# Editing a nanobody against a cysteine-rich CPCC domain protein

The target is a cysteine-rich CPCC domain-containing protein from Pseudomonadaceae.

Target sequence: MFACPCCGYFSLSSSASYEICSVCFWEDDGVRDEHTVSGPNQATLATARQNLAEFGACDLASVDRVDRQARERYRAPEAPVD

Starting nanobody, numbered sequentially along the chain: QVQLQESGGGLVQAGGSLRLSCAASGTIVSTSRNGWYRQAPGKEREFVATIFAEGRTNYADSVKGRFTISRDNAKNTVYLQMNSLKPEDTAVYYCAVVEFLDGYTTYWGQGTQVTVSS

Predicted structure:
């Protein structure tokens, strides 16, 4: 499993292959730079990560589409330093 | 079982138009996320257009203003209207449908060839 570039959960079966993360709804198009606009998401990773922290999805329109149980199925990202 | 059947590809002169169709069975396109992608020889598959369940659409910059994604929920079919075609649009075009059961599975069509001659 590969980490989602937005939320960091290991929810993707391949990298940069247009899979959609069930934890946060980000489509992994291969964008990794924080400030590059992703075509399928029409957002940067910086914005998507802020949205995830604020309301639990990569954008507001996707809040009702995330699988709330996905965090129980996939390995979580490594915790921050603190 | 999910099946995607693409049609509408072919040979067209630059400046021309084509409409691609992706008829789905075994899933409902109106409740899923649908997209079109393309792959030219020797290149990686690239995003073209997506339509969300709520009807929002996103496009690659290279096709904005020329291509339109839509769907007909009664026919369970996704479309890509391609206008003002350029030789650079030559590729195999793939339909993708995301099934939201158990971990968000993406199903891909077999692809349909679009060739734009100058």
């Amino acid at each position: 499993m590969f980490a989602c570039p937005c939320c960091g959960y290991f929810s993707l079966s391949s990298s940069a292959s247009y899979e959609i993360c069930s934890v946060c709804f980000w489509e992994d198009d291969g964008v990794r730079d924080e400030h590059t606009v992703s075509g399928p998401n029409q957002a940067t990773l910086a914005t998507a990560r802020q949205n995830l922290a604020e309301f639990g999805a990569c954008d507001l329109a996707s809040v009702d589409r995330v699988d709330r149980q996905a965090r129980e199925r996939y390995r979580a990202p490594e915790a921050p330093v603190d | 079982q999910v099946q995607l059947q693409e049609s509408g590809g072919g040979l067209v002169q630059a400046g021309g138009s084509l409409r691609l169709s992706c008829a789905a069975s075994g899933t409902i396109v109106s409740t899923s996320r649908n997209g079109w992608y393309r792959q030219a020889p020797g290149k990686e598959r690239e995003f073209v257009a997506t339509i969300f369940a709520e009807g929002r659409t996103n496009y690659a910059d290279s096709v904005k203003g020329r291509f339109t994604i839509s769907r007909d929920n009664a026919k369970n079919t996704v479309y890509l209207q391609m206008n003002s075609l350029k030789p650079e649009d030559t590729a195999v075009y793939y339909c993708a449908v995301v099934e939201f059961l158990d971990g968000y599975t993406t199903y891909w069509g077999q692809g349909t060839q679009v060739t734009v001659s100058s």

Every structure and outcome here comes from prediction, and none has been measured.

## Round 1: I28->T and R33->K

How do the binder edits I28->T and R33->K compare with the starting design? Their predicted effect is positive, so this variant becomes the reference, the design to edit and compare against.

In CDR1, K33 keeps the arginine's salt bridge to target E27 and its packing against target I20 and F25, but loses a hydrogen bond to the target's P40 backbone. Binder position 28 makes no lasting contact either way. These contacts do not explain the gain, and neither edit can be credited alone.

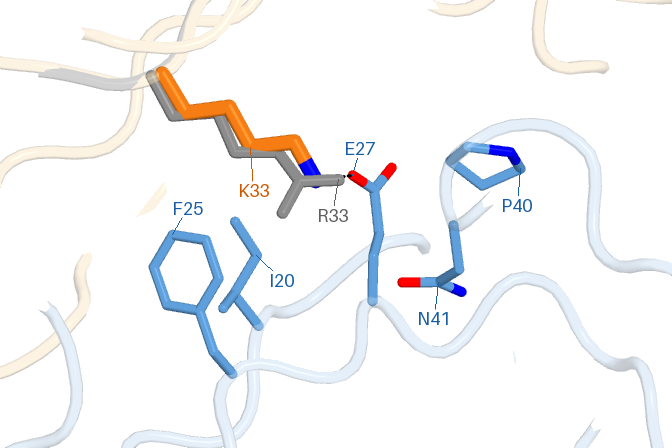
R33->K, with the old side chain gray, the new one orange, and target I20, F25, E27 and P40 blue. The close-ups each come from a single predicted structure, whose polar contacts are dashed; the text counts only contacts that most of the models share.

## Round 2: F52->L and Y59->W

What happens with F52->L and Y59->W in CDR2? The variant scores far below the reference and is dropped.

Binder F52 rests against target F25, a contact leucine does not sustain. Binder Y59 has a backbone hydrogen bond to target Q42, which W59 only grazes. Either loss may outweigh the new contacts between binder Y104 and target V66.

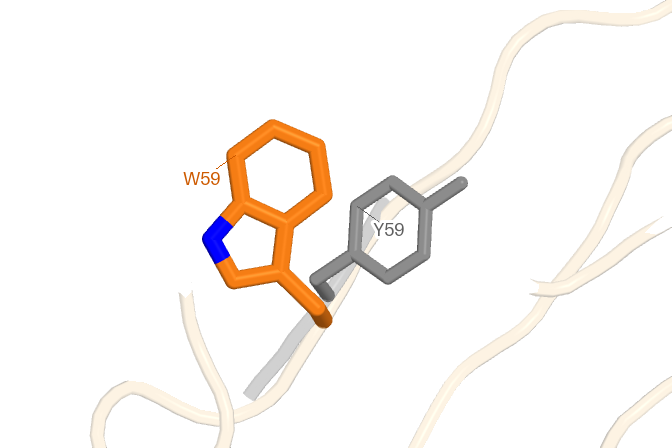
Y59->W, with no target residue near enough to draw.

## Round 3: K33->N and T50->W

How does the complex respond to K33->N and T50->W? The pair is predicted to destabilize it severely, and the reference stands.

Binder K33 pairs with target E27, while binder T50 brushes target P40. The variant cannot be placed reliably, so its contacts are unknown. Short, neutral asparagine cannot form a salt bridge, and tryptophan may crowd the proline.

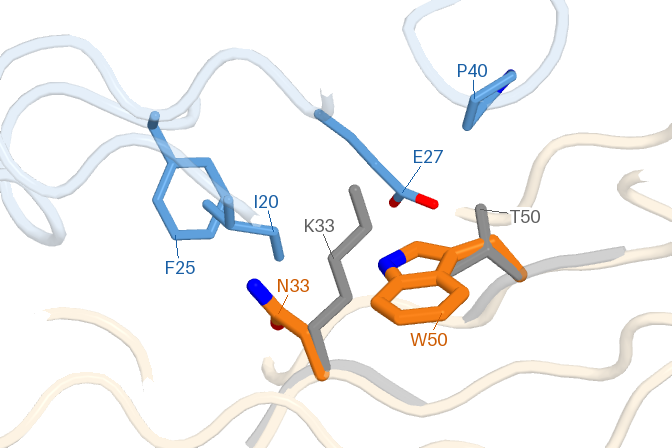
K33->N and T50->W laid onto the reference pose, with target I20, F25, E27 and P40.

## Round 4: N58->D and Y104->F

What do N58->D and Y104->F do together? The predicted effect is strongly negative, and neither is kept.

Binder N58 hydrogen bonds to the backbone of target P40. In CDR3, Y104 bonds to the backbone of target R65 and lies against target I20, S22, F25 and D67. No dependable pose emerges for the variant, perhaps because each edit removes a side-chain hydrogen bond donor.

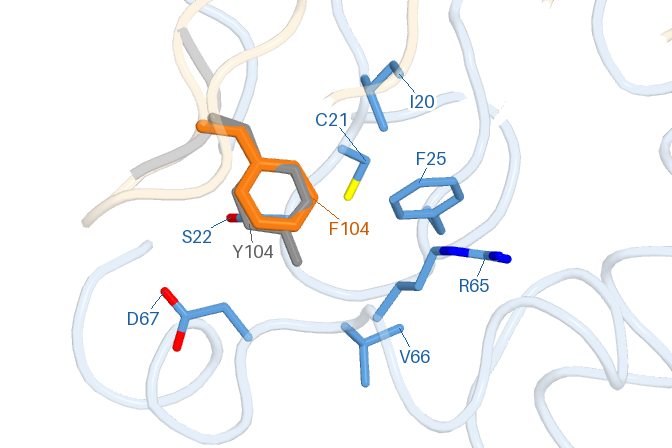
Y104->F among target I20, S22, F25, R65 and D67.

## Round 5: A53->S and R56->I

Where do A53->S and R56->I leave the design? It scores below the reference and is set aside.

Binder S53 turns a glancing contact with target R65 into a hydrogen bond. Binder I56, however, gives up the salt bridge to target D59 and finds no steady partner. The lost charge pair probably matters more than the added bond.

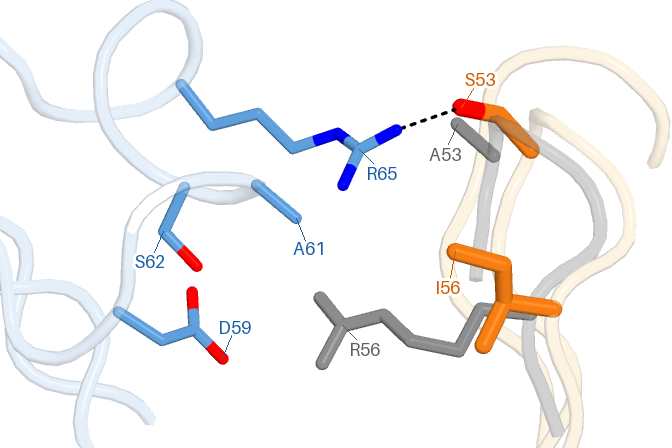
R56->I and A53->S beside target D59, A61, S62 and R65.

## Round 6: F52->Y and N58->D

What if F52->Y accompanies N58->D? This is predicted to destabilize the complex greatly, so the reference is unchanged.

In the reference, binder F52 meets target F25, and binder N58 meets target P40 and Q42. The variant's placement is uncertain. N58->D now features in two large setbacks, which casts suspicion on it without clearing the added tyrosine hydroxyl.

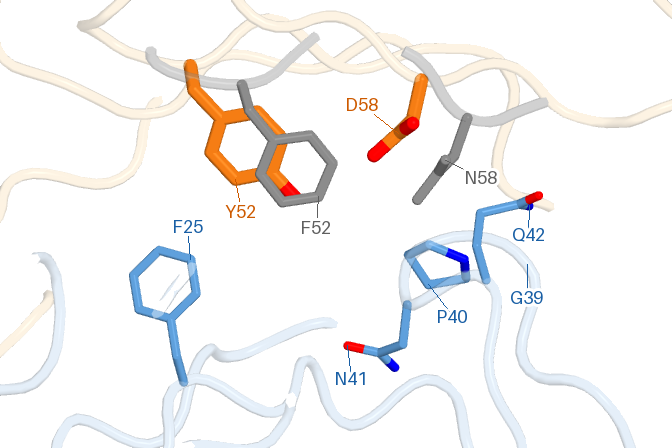
N58->D and F52->Y with target F25, P40 and Q42.

## Round 7: E54->N and D102->G

What comes of removing two acidic side chains with E54->N and D102->G? The variant scores above the reference and replaces it.

Binder position 54 skims target A61 before and after. Binder D102 has no stable contact, whereas the G102 backbone hydrogen bonds to target R73. Nearby, binder F100 moves from target F25 to D67, and binder Y104 trades packing against target D67 for R65, adding a backbone hydrogen bond to target S22. Glycine's flexibility may let CDR3 resettle, though this round cannot separate the edits.

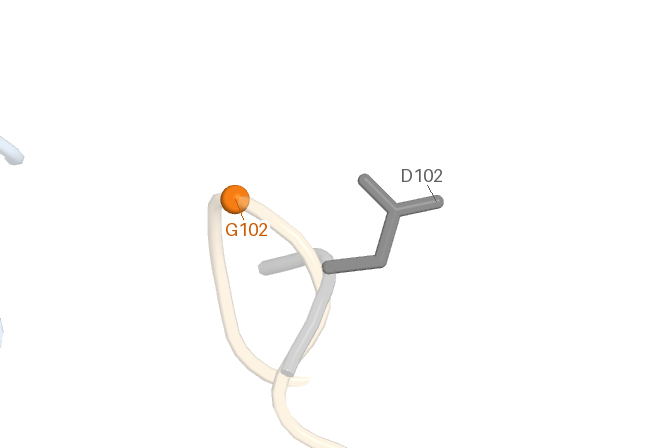
D102->G, with no target residue within drawing range.

## Round 8: T31->I and R56->I

How do two isoleucines, T31->I and R56->I, fare? Their predicted effect is sharply negative, and both are discarded.

Binder T31 has only marginal contact with target R65, while binder R56 forms the salt bridge to target D59. Isoleucine cannot replace that charge, but without a trustworthy pose the cause remains open.

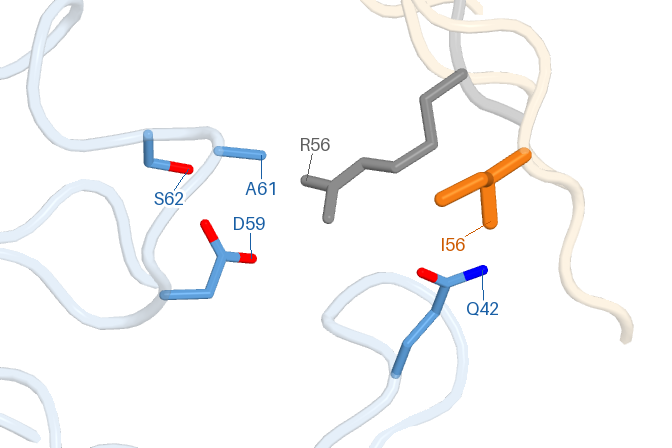
R56->I with target Q42, D59, A61 and S62.

## Round 9: F52->S and G103->N

What follows from F52->S and G103->N? They are predicted to destabilize the complex and are not carried forward.

Binder S52 loses the packing against target F25, and the bridge from binder R56 to target D59 also disappears. Binder position 103 stays peripheral, brushing target S22 and R73, and now Y74 in place of D67. The ring of binder F52 may help hold CDR2 in position.

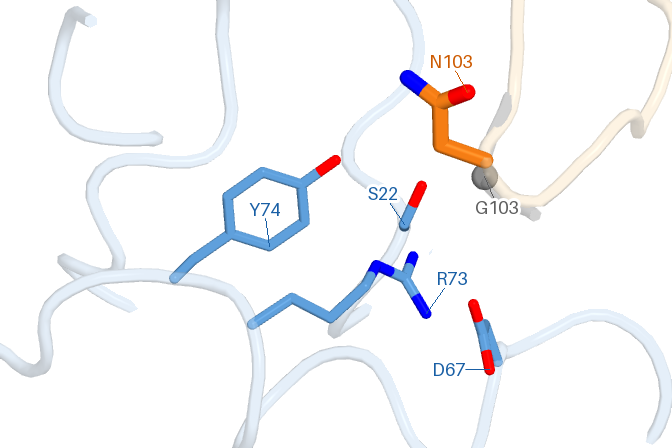
G103->N near target S22, D67, R73 and Y74.

## Round 10: V98->F and G103->Y

What do the aromatic edits V98->F and G103->Y bring to CDR3? The predicted effect is roughly neutral, so the reference stays.

Binder F98 retains valine's contact with target I20 and also reaches target E27. Binder Y103, like the glycine, hardly engages the target. There seems to be room for both rings, with no net benefit.

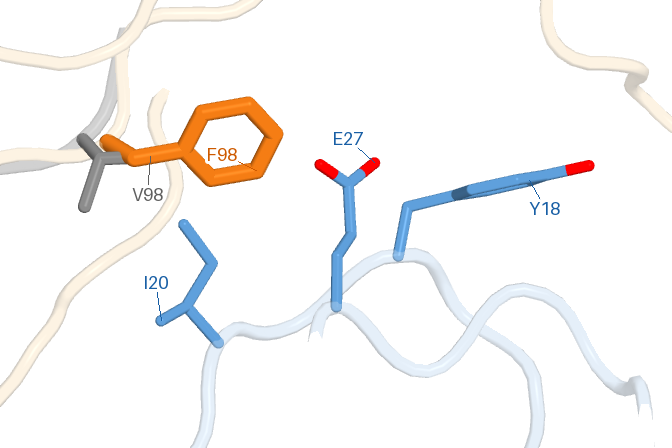
V98->F beside target Y18, I20 and E27.

## Round 11: N54->E

What does restoring glutamate with N54->E do? It is predicted to stabilize the complex, and the variant becomes the reference.

Binder N54 grazes target A61, while E54 also grazes target R65. No salt bridge appears, but a longer-range attraction to that arginine may help. This reversal also points to D102->G as the source of the gain in round 7.

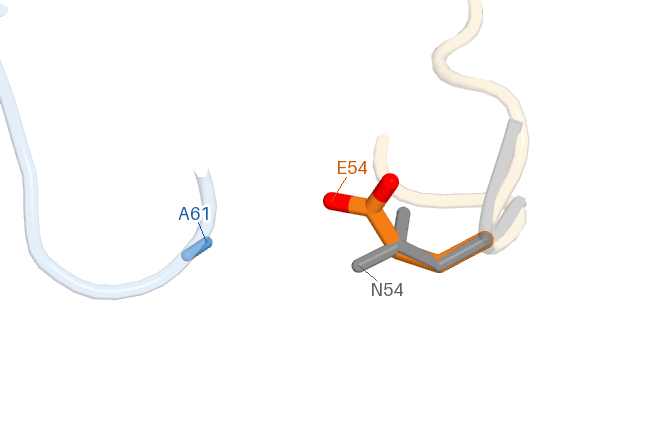
N54->E next to target A61.

## Round 12: R56->I and T105->K

How does R56->I perform alongside T105->K? The pair scores far below the reference and is dropped.

The bridge from binder R56 to target D59 is lost again, although binder K33 picks up packing against target I20. Binder position 105 has no consistent contact either way. Every variant with I56 has lost ground, suggesting that the bridge matters, though K105 may add to the cost.

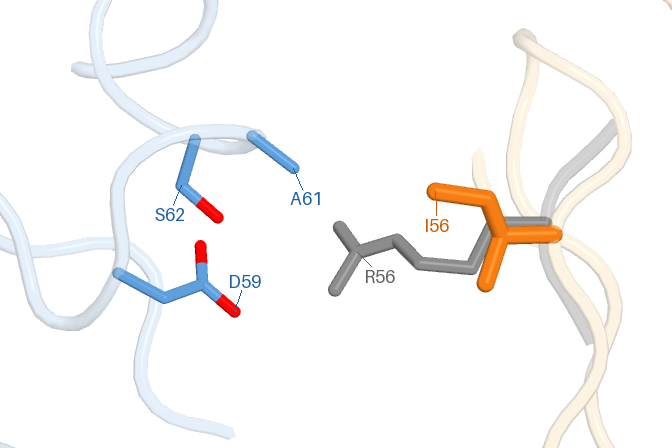
R56->I near target D59, A61 and S62.

## Round 13: R56->S and N58->D

What results from combining R56->S with N58->D? The predicted effect is heavily negative, and the reference holds.

The original binder side chains bond to target D59 and the target's P40 backbone. The variant has no reliable pose to inspect, but removing a positive charge and adding a negative one plausibly makes CDR2 a poor match for target D59.

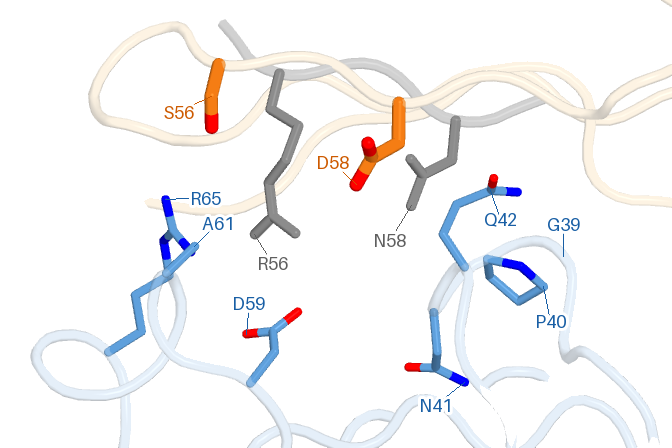
N58->D and R56->S with target P40, Q42 and D59.

## Round 14: E54->F

What does E54->F do on its own? It is predicted to destabilize the complex greatly, so glutamate stays.

Both side chains only skim target A61 and R65, and binder K33 gains contact with target I20, so the contacts do not explain the drop. A favorable charge near target R65 would fit glutamate outscoring both asparagine and phenylalanine.

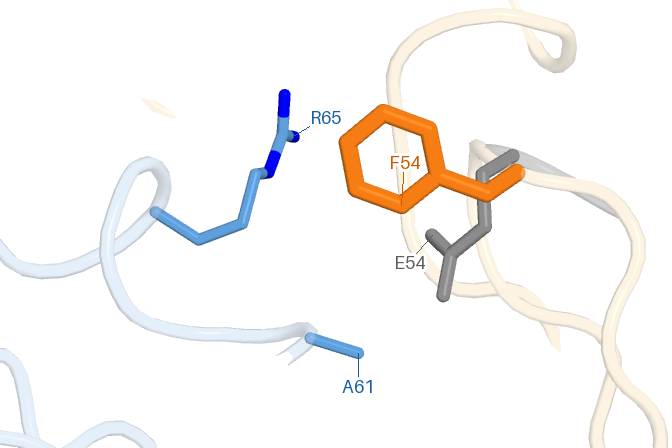
E54->F beside target A61 and R65.

## Round 15: A53->G and G102->A

How do the small edits A53->G and G102->A turn out? The variant scores far below the reference and is not kept.

Binder position 53 still just brushes target R65, but binder A102 loses the backbone hydrogen bond to target R73. Much of the round 7 rearrangement reverses: binder F100 returns from target D67 to F25, and binder Y104 loses its bond to target S22. The loop may need a backbone shape that glycine adopts more easily than alanine or aspartate.

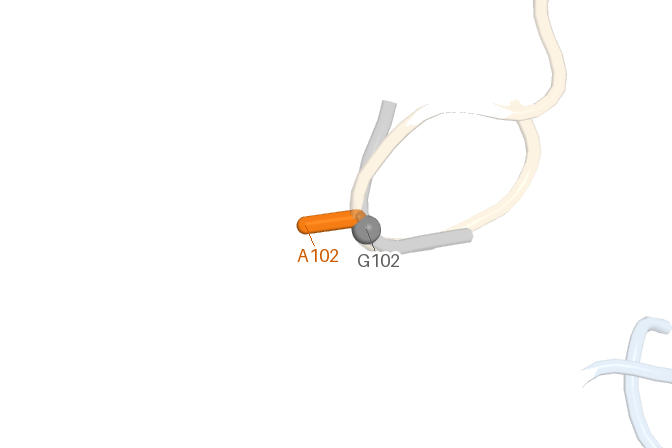
G102->A, with no target residue close enough to show.

## Round 16: K33->W

What is the effect of K33->W alone? The predicted effect is strongly negative, and lysine remains.

Binder K33 lies against target F25 and pairs with target E27. The variant cannot be positioned with confidence. Tryptophan is bulky and uncharged, and the results with arginine, lysine and asparagine also suggest that this site prefers a positive charge.

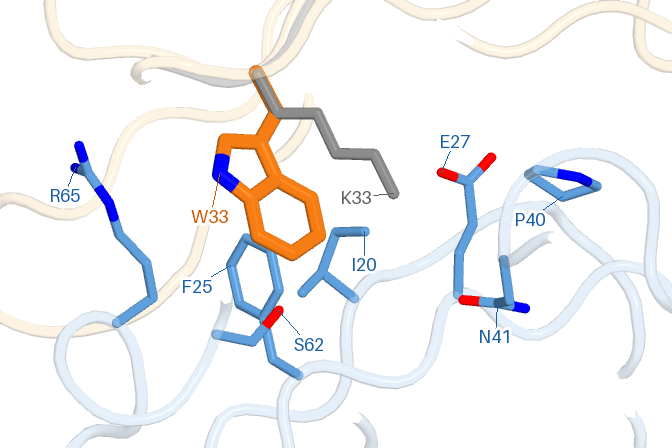
K33->W laid onto the reference pose, with target I20, F25, E27 and P40.

## The resulting design

The best design is the one from round 11, carrying I28->T, R33->K and D102->G. It scores far above the start, and its interface is predicted with confidence.

Final sequence: QVQLQESGGGLVQAGGSLRLSCAASGTTVSTSKNGWYRQAPGKEREFVATIFAEGRTNYADSVKGRFTISRDNAKNTVYLQMNSLKPEDTAVYYCAVVEFLGGYTTYWGQGTQVTVSS

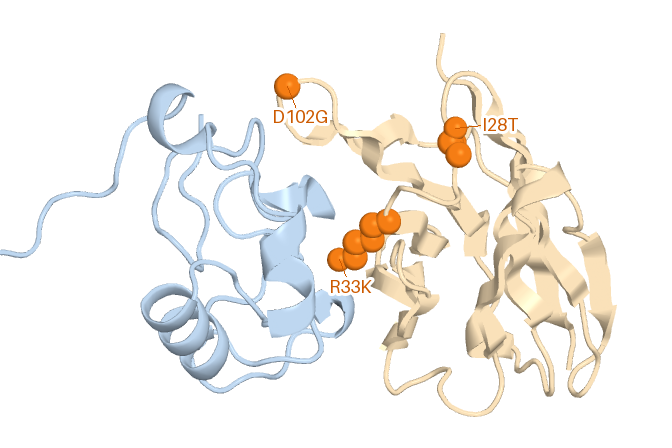
The final complex, with the target pale blue, the binder pale orange and side chains that differ from the start as orange spheres.

## What this target wants from a binder

The predictions favor positive charges opposite the target's acids: binder K33 for target E27, and binder R56 for target D59. In CDR2 they also favor F52 against target F25, the N58 amide donating to the target's P40 backbone, and acidic E54 near target R65. The evidence for binder positions 52, 56 and 58 comes only from paired edits.

In CDR3, they favor flexible G102, whose backbone reaches target R73, and Y104, which packs against target I20, S22, F25 and R65 while making hydrogen bonds. Binder V98 and F100 cover target I20 and D67, respectively. The binder's framework residues Y37, R45, F47 and W108 gather around target Y18 in the model, but no edit tests them.

The predictions argue against neutralizing binder positions 33 or 56, putting aspartate at 58, shrinking F52, placing phenylalanine at 54 or giving 102 a side chain. Extra aromatic bulk at 98 and 103 together brings no predicted advantage.